# Designing a minibinder against universal stress protein A

The target is universal stress protein A.

Target sequence: MAYKHILIAVDLSPESKVLVEKAVSMARPYNAKVSLIHVDVNYSDLYTGLIDVNLGDMQKRISEETHHALTELSTNAGYPITETLSGSGDLGQVLVDAIKKYDMDLVVCGHHQDFWSKLMSSARQLINTVHVDMLIVPLRDEEE

Starting binder sequence: SNYYNYDFKYVLVYVIFEDGSIKTIKVKATKRNVDRLFDYLEALEEEEYKKGGSITLLIPLTDD

All structures and binding changes here are computed predictions, not laboratory measurements.

## 1. Positions 6 and 55

With Y to M at position 6 and I to L at position 55, the variant looks like a worse binder in prediction than the starting design, which remains the incumbent. Both sit in binder loops. Y6 rests against target N128, whereas M6 finds no stable partner; L55 keeps the backbone hydrogen bond to target H111. Binder I59 also loses touch with target I127. Losing the aromatic ring may be the cost, but neither change is tested alone.

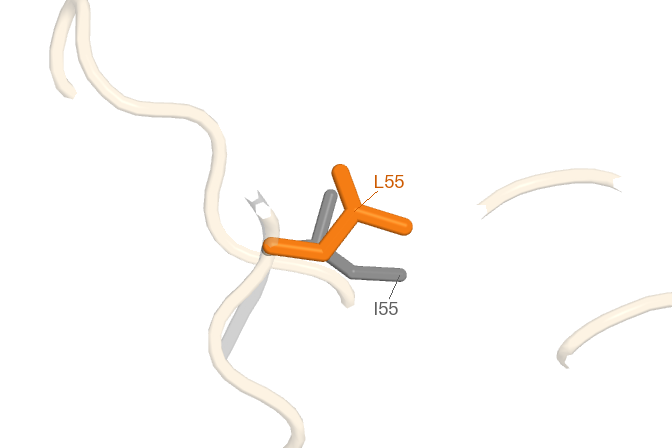
I to L at position 55, with the old side chain gray, the new one orange, and no target residue (blue in other close-ups) near enough to draw. Here and below, any dashes link polar atoms that lie close in one sampled model; the text follows the consensus of the predictions, so the two can differ.

## 2. Positions 6, 35, 38 and 42

Given Y to Q at position 6, D to F at 35, F to N at 38 and E to V at 42, the variant is expected to fall far short of the incumbent. It has no reliable predicted placement, so only the old contacts can guide us. Besides Y6, it gives up helix residues facing the target: D35 forms a salt bridge with target R124, F38 nestles against M120, A123, R124 and I127, and E42 lies against W116. Removing charge pairing and hydrophobic packing together plausibly undoes the interface.

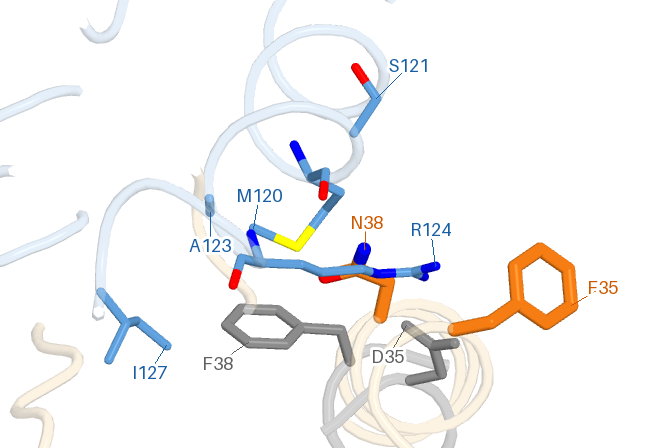
F to N at 38 and D to F at 35, overlaid on the earlier design's pose, with target M120, S121, A123, R124 and I127.

## 3. Positions 35 and 59

For D to W at position 35 and I to V at 59, the predicted binding outlook is negative. W35 still reaches target R124, through packing and a backbone hydrogen bond, but cannot pair with its charge. On the binder's interface strand, V59 keeps the backbone bond to target M134 but loses I127. Either loss could contribute.

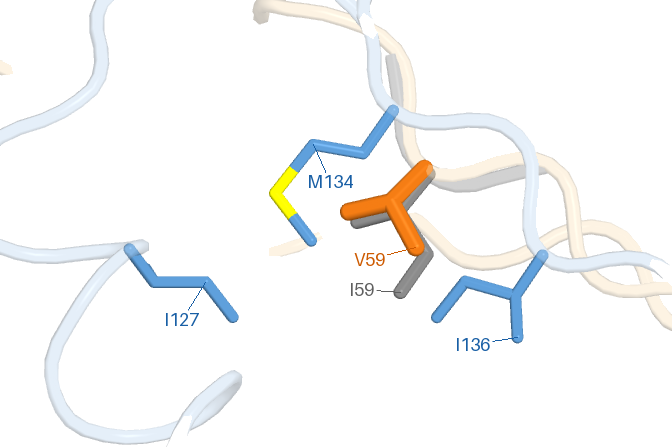
I to V at 59, with target I127, M134 and I136.

## 4. Positions 60 and 61

With P to N at position 60 and L to N at 61, the variant is predicted to bind more strongly and becomes the incumbent. P60 only grazes target D133, while N60 packs against it and forms a hydrogen bond. N61 trades packing on target H131 and V132 for I127, bonds to the V132 backbone, and retains the backbone bond to D133.

Elsewhere, binder Y6 gains a hydrogen bond to target N128, although binder I55, T56 and I59 lose contacts. Proline lacks a backbone NH and often suits strands poorly, so its removal may help.

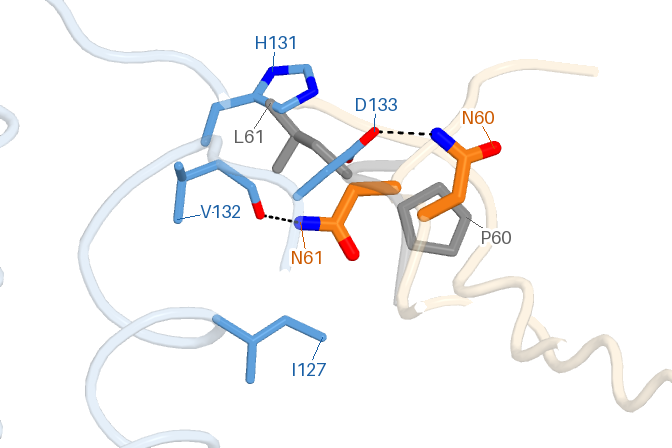
L to N at 61 and P to N at 60, with target I127, H131, V132 and D133.

## 5. Positions 41, 53, 59 and 60

The predicted effect of L to W at position 41, G to S at 53, I to T at 59 and N to Q at 60 is about neutral, so the incumbent stays. On the helix, L41 scarcely reaches target W116, whereas W41 meets H111, I136 and P138. T59 and Q60 preserve the bonds to target M134 and D133, and loop position 53 remains unengaged. However, the binder shifts: its F38 loses target M120, and its E42 and E45 lose W116. Gains and losses may cancel.

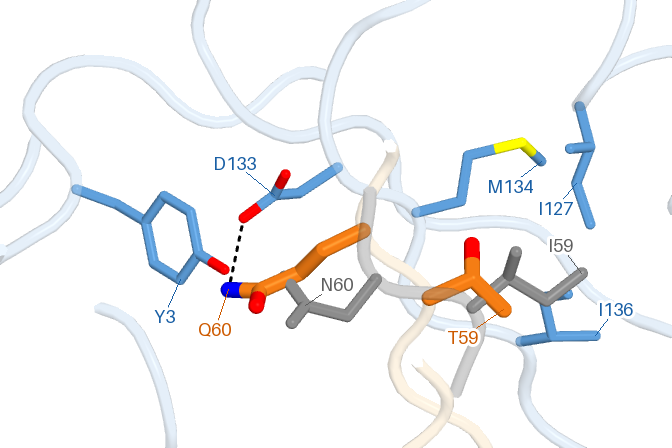
I to T at 59 and N to Q at 60, with target Y3, I127, D133, M134 and I136.

## 6. Positions 3 and 34

Changing Y to K at position 3 and V to A at 34 is predicted to weaken binding, and both are dropped. Binder position 3 has no lasting contact either way. V34 brushes target I127 and N128, which the smaller alanine does not. Binder Y6 also loses its hydrogen bond to target N128, and binder D7 loses target H131. The changed residues may support that loop indirectly.

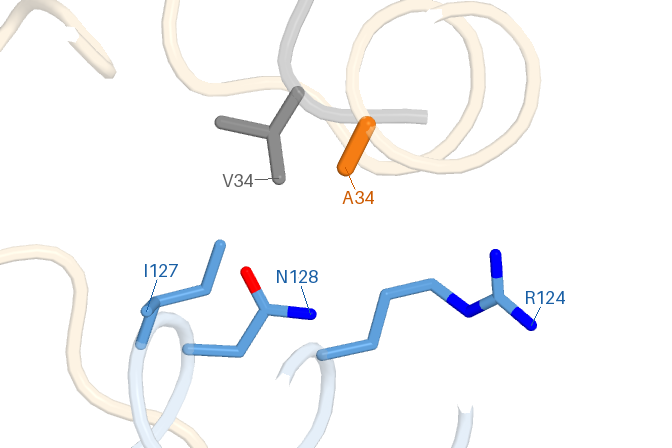
V to A at 34, with target R124, I127 and N128.

## 7. Positions 52 and 55

With G to Q at position 52 and I to V at 55, the modelled variant looks like neither a better nor a worse binder, and is not kept. Position 52 stays clear of the target, and valine, like isoleucine, only skims target I136 and P138. This loop appears to tolerate modest changes.

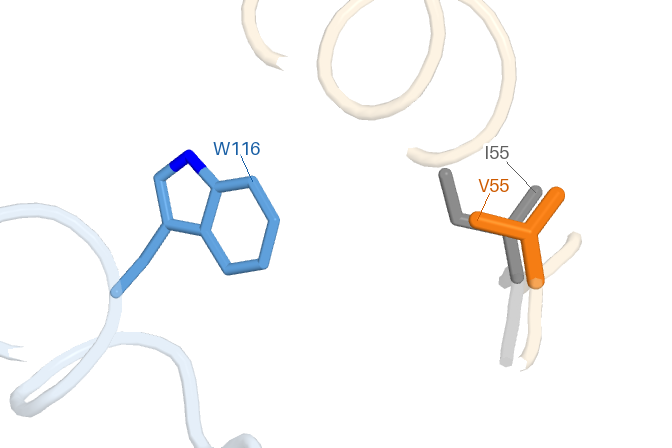
I to V at 55, with target W116.

## 8. Positions 42 and 60

Given E to F at position 42 and N to Y at 60, the variant is expected to roughly equal the incumbent, which stays. E42 lies against target W116 and M120; F42 contacts W116 and S117 and adds a backbone hydrogen bond to W116. Y60 packs against target D133 without hydrogen bonding, and binder N61 loses its bonds to target V132 and D133. Aromatic packing may offset these polar losses.

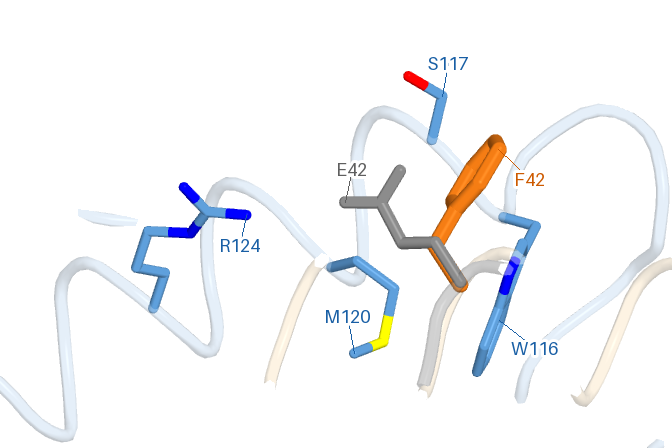
E to F at 42, with target W116, S117, M120 and R124.

## 9. Positions 10, 45, 49 and 60

For Y to F at position 10, E to H at 45, Y to K at 49 and N to L at 60, the predicted binding outlook is positive, and all are carried forward. Position 10, on the first strand, has no persistent target contact. On the helix, H45 and K49 keep their predecessors' partners, target W116 and Q113. L60 packs against target D133 without the hydrogen bond, suggesting that bond is dispensable.

Binder E42 swaps packing on target W116 for a hydrogen bond, and binder I55 and I59 regain target H111 and I127. Meanwhile, binder D7 loses its bond to target H131 and binder N61 loses target I127. The contacts single out no one change.

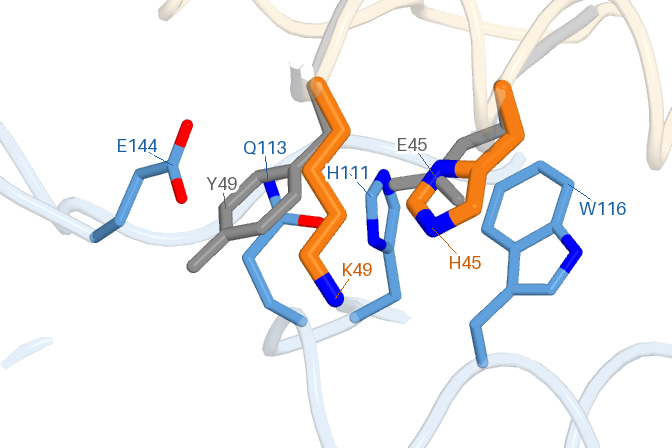
E to H at 45 and Y to K at 49, with target H111, Q113, W116 and E144.

## 10. Positions 55 and 56

With I to L at position 55 and T to D at 56, the variant is predicted to bind far less strongly and is discarded. I55 touches target W116 and bonds through its backbone to H111; L55 loses both interactions. T56 packs against target V137, whereas D56 forms a salt bridge with K22. Binder E18 also pairs with target R140. The new charge pairs apparently cannot replace close packing. Threonine also favors strands much more than aspartate does, although L55 may share the blame.

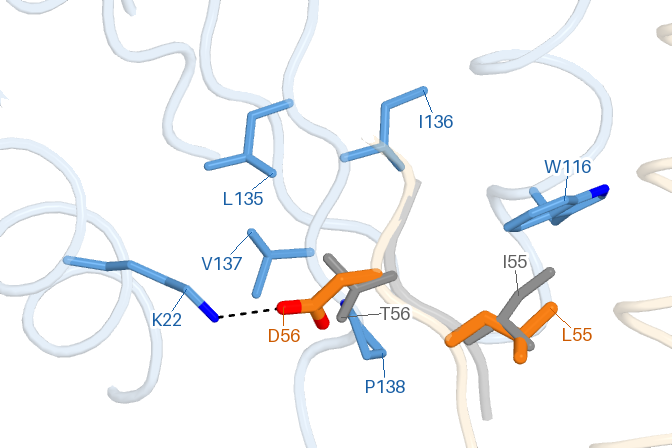
T to D at 56 and I to L at 55, with target K22, W116 and L135 through P138.

## 11. Positions 42, 45, 55 and 57

The predicted effect of E to D at position 42, H to F at 45, I to V at 55 and L to W at 57 is detrimental, so the incumbent stands. D42 keeps the hydrogen bond to target W116, and F45 touches both W116 and Q113. V55 keeps its backbone bond but loses target W116. L57 fits among target W116, M120 and I136; W57 loses M120, and binder T56 loses target V137. Tryptophan may be too bulky for this strand position.

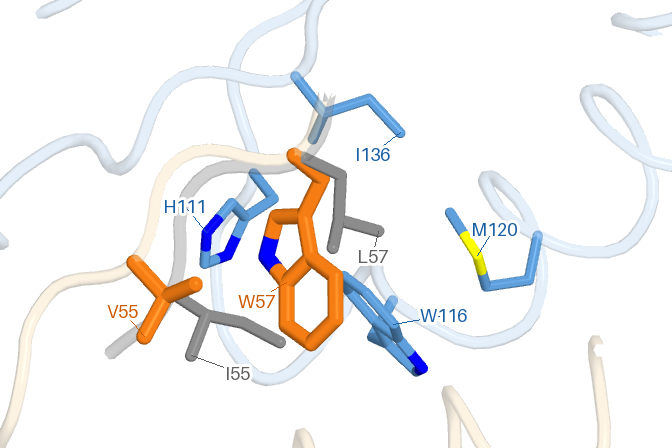
L to W at 57 and I to V at 55, with target H111, W116, M120 and I136.

## 12. Positions 42 and 61

Changing E to D at position 42 and N to L at 61 is predicted to strengthen binding, giving a new incumbent. D42 again holds target W116 by a hydrogen bond. L61, the original residue, gives up asparagine's bond to the target V132 backbone, but packs against H131 and V132 and makes backbone bonds to H131 and D133. Binder D7 regains its bond to target H131, while binder I59 loses target I127.

Leucine may seat the strand's end better, though D42 could contribute. Its return suggests that position 60 drove the gain in variant 4.

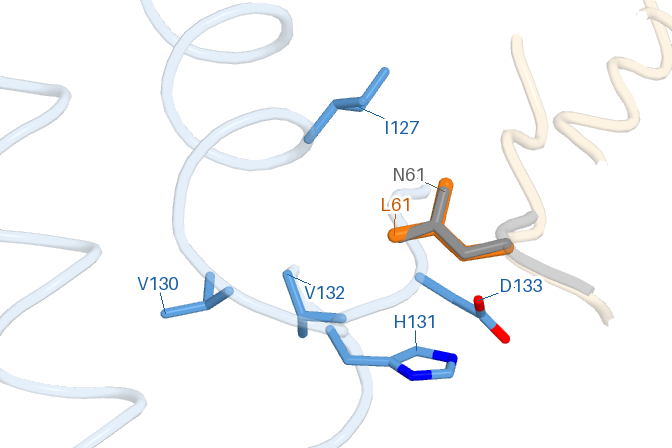
N to L at 61, with target I127 and V130 through D133.

## 13. Positions 8 and 41

With F to Q at position 8 and L to Y at 41, the modelled variant looks like a much worse binder and is dropped. Y41 gains packing against target W116 and M120, but Q8 loses phenylalanine's hold on I127 and H131. Binder Y6 and V34 also lose target I127, and binder D7 loses its bond to target H131. Since variant 5 accommodates a large ring at 41, losing F8 is the likelier cause: it may anchor the whole loop.

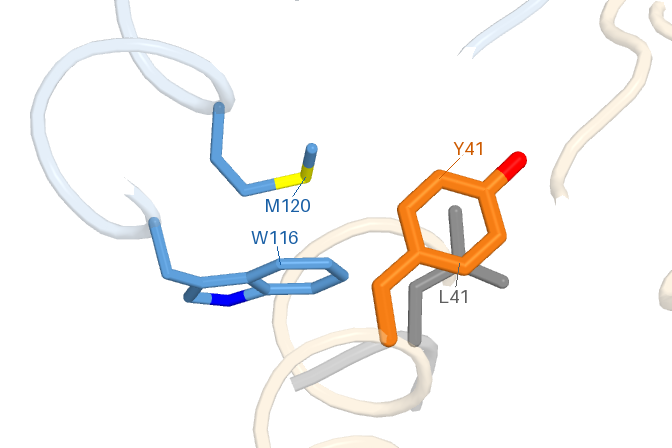
L to Y at 41, with target W116 and M120.

## 14. Positions 41 and 57

Given L to F at position 41 and L to I at 57, the variant is expected to roughly match the incumbent, which stays. I57 keeps target W116 and the backbone bond to I136, but no longer packs against M120 or I136. F41 now reaches target M120, perhaps compensating. Contact with target I127 is gained by binder I59 and lost by binder F8.

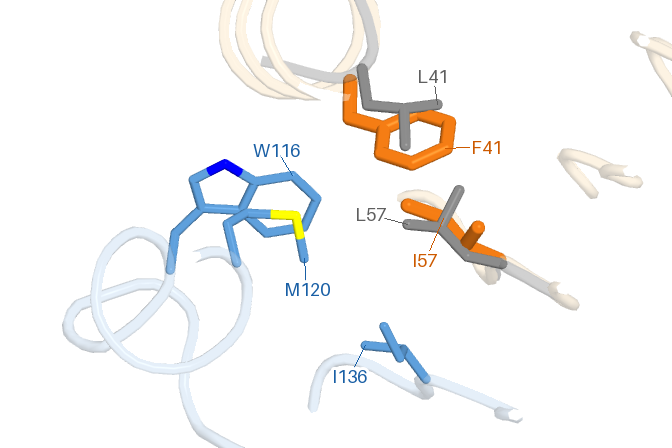
L to I at 57 and L to F at 41, with target W116, M120 and I136.

## 15. Positions 7 and 45

For D to S at position 7 and H to E at 45, the predicted binding outlook is neutral, and neither is kept. S7 preserves the hydrogen bond to target H131, though not the packing, and E45 lies against target W116 as histidine does. Neither position appears to need a particular charge.

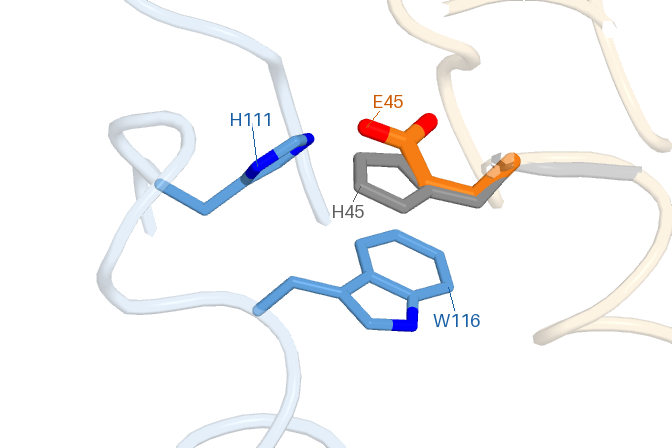
H to E at 45, with target H111 and W116.

## 16. Positions 45 and 55

With H to N at position 45 and I to F at 55, the variant is predicted to bind about as strongly as the incumbent, which is retained. N45 stays against target W116 and adds a hydrogen bond to Q113. F55 also keeps target W116 but loses the backbone bond to H111. The exchange may balance out.

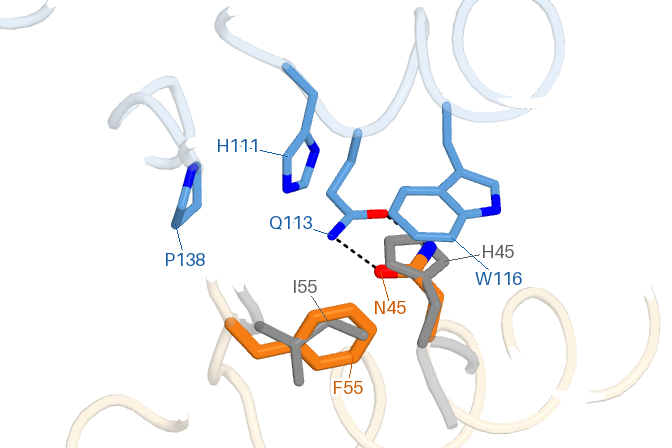
I to F at 55 and H to N at 45, with target H111, Q113, W116 and P138.

## What the target wants from a binder

Variant 12 is the best design, predicted to bind far better than the start, with a confidently modelled interface. Its net changes are Y to F at position 10, E to D at 42, E to H at 45, Y to K at 49 and P to L at 60.

Final binder sequence: SNYYNYDFKFVLVYVIFEDGSIKTIKVKATKRNVDRLFDYLDALHEEEKKKGGSITLLILLTDD

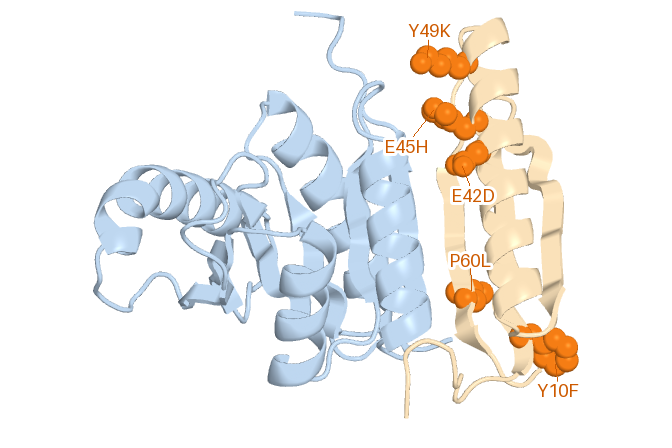
The final complex, with the target pale blue, the binder pale orange and side chains that differ from the start as orange spheres.

The predictions favor a binder strand that pairs with target D133 through I136. It carries threonine at 56 against target V137, leucine at 58 against L135, and medium-sized hydrophobic residues at 57, 59, 60 and 61, with L57 reaching W116 and M120.

On the binder helix, they favor F38 against the target surface from M120 to I127, V34 beside I127, an acid at 35 for R124, and a short acid at 42 bonding to W116. In the early loop, they favor aromatics at 6 and 8 around target I127, N128 and H131, with a hydrogen-bonding residue at 7. Binder position 45 accepts several polar side chains, while larger rings at 41 bring no evident gain.

Because changes always come in combination, the warnings are inferences. The predictions argue against polar replacements for binder F8 or F38, losing the ring at 6 or the charge at 35, alanine at 34, leucine at 55, aspartate at 56, tryptophan at 57 and proline at 60.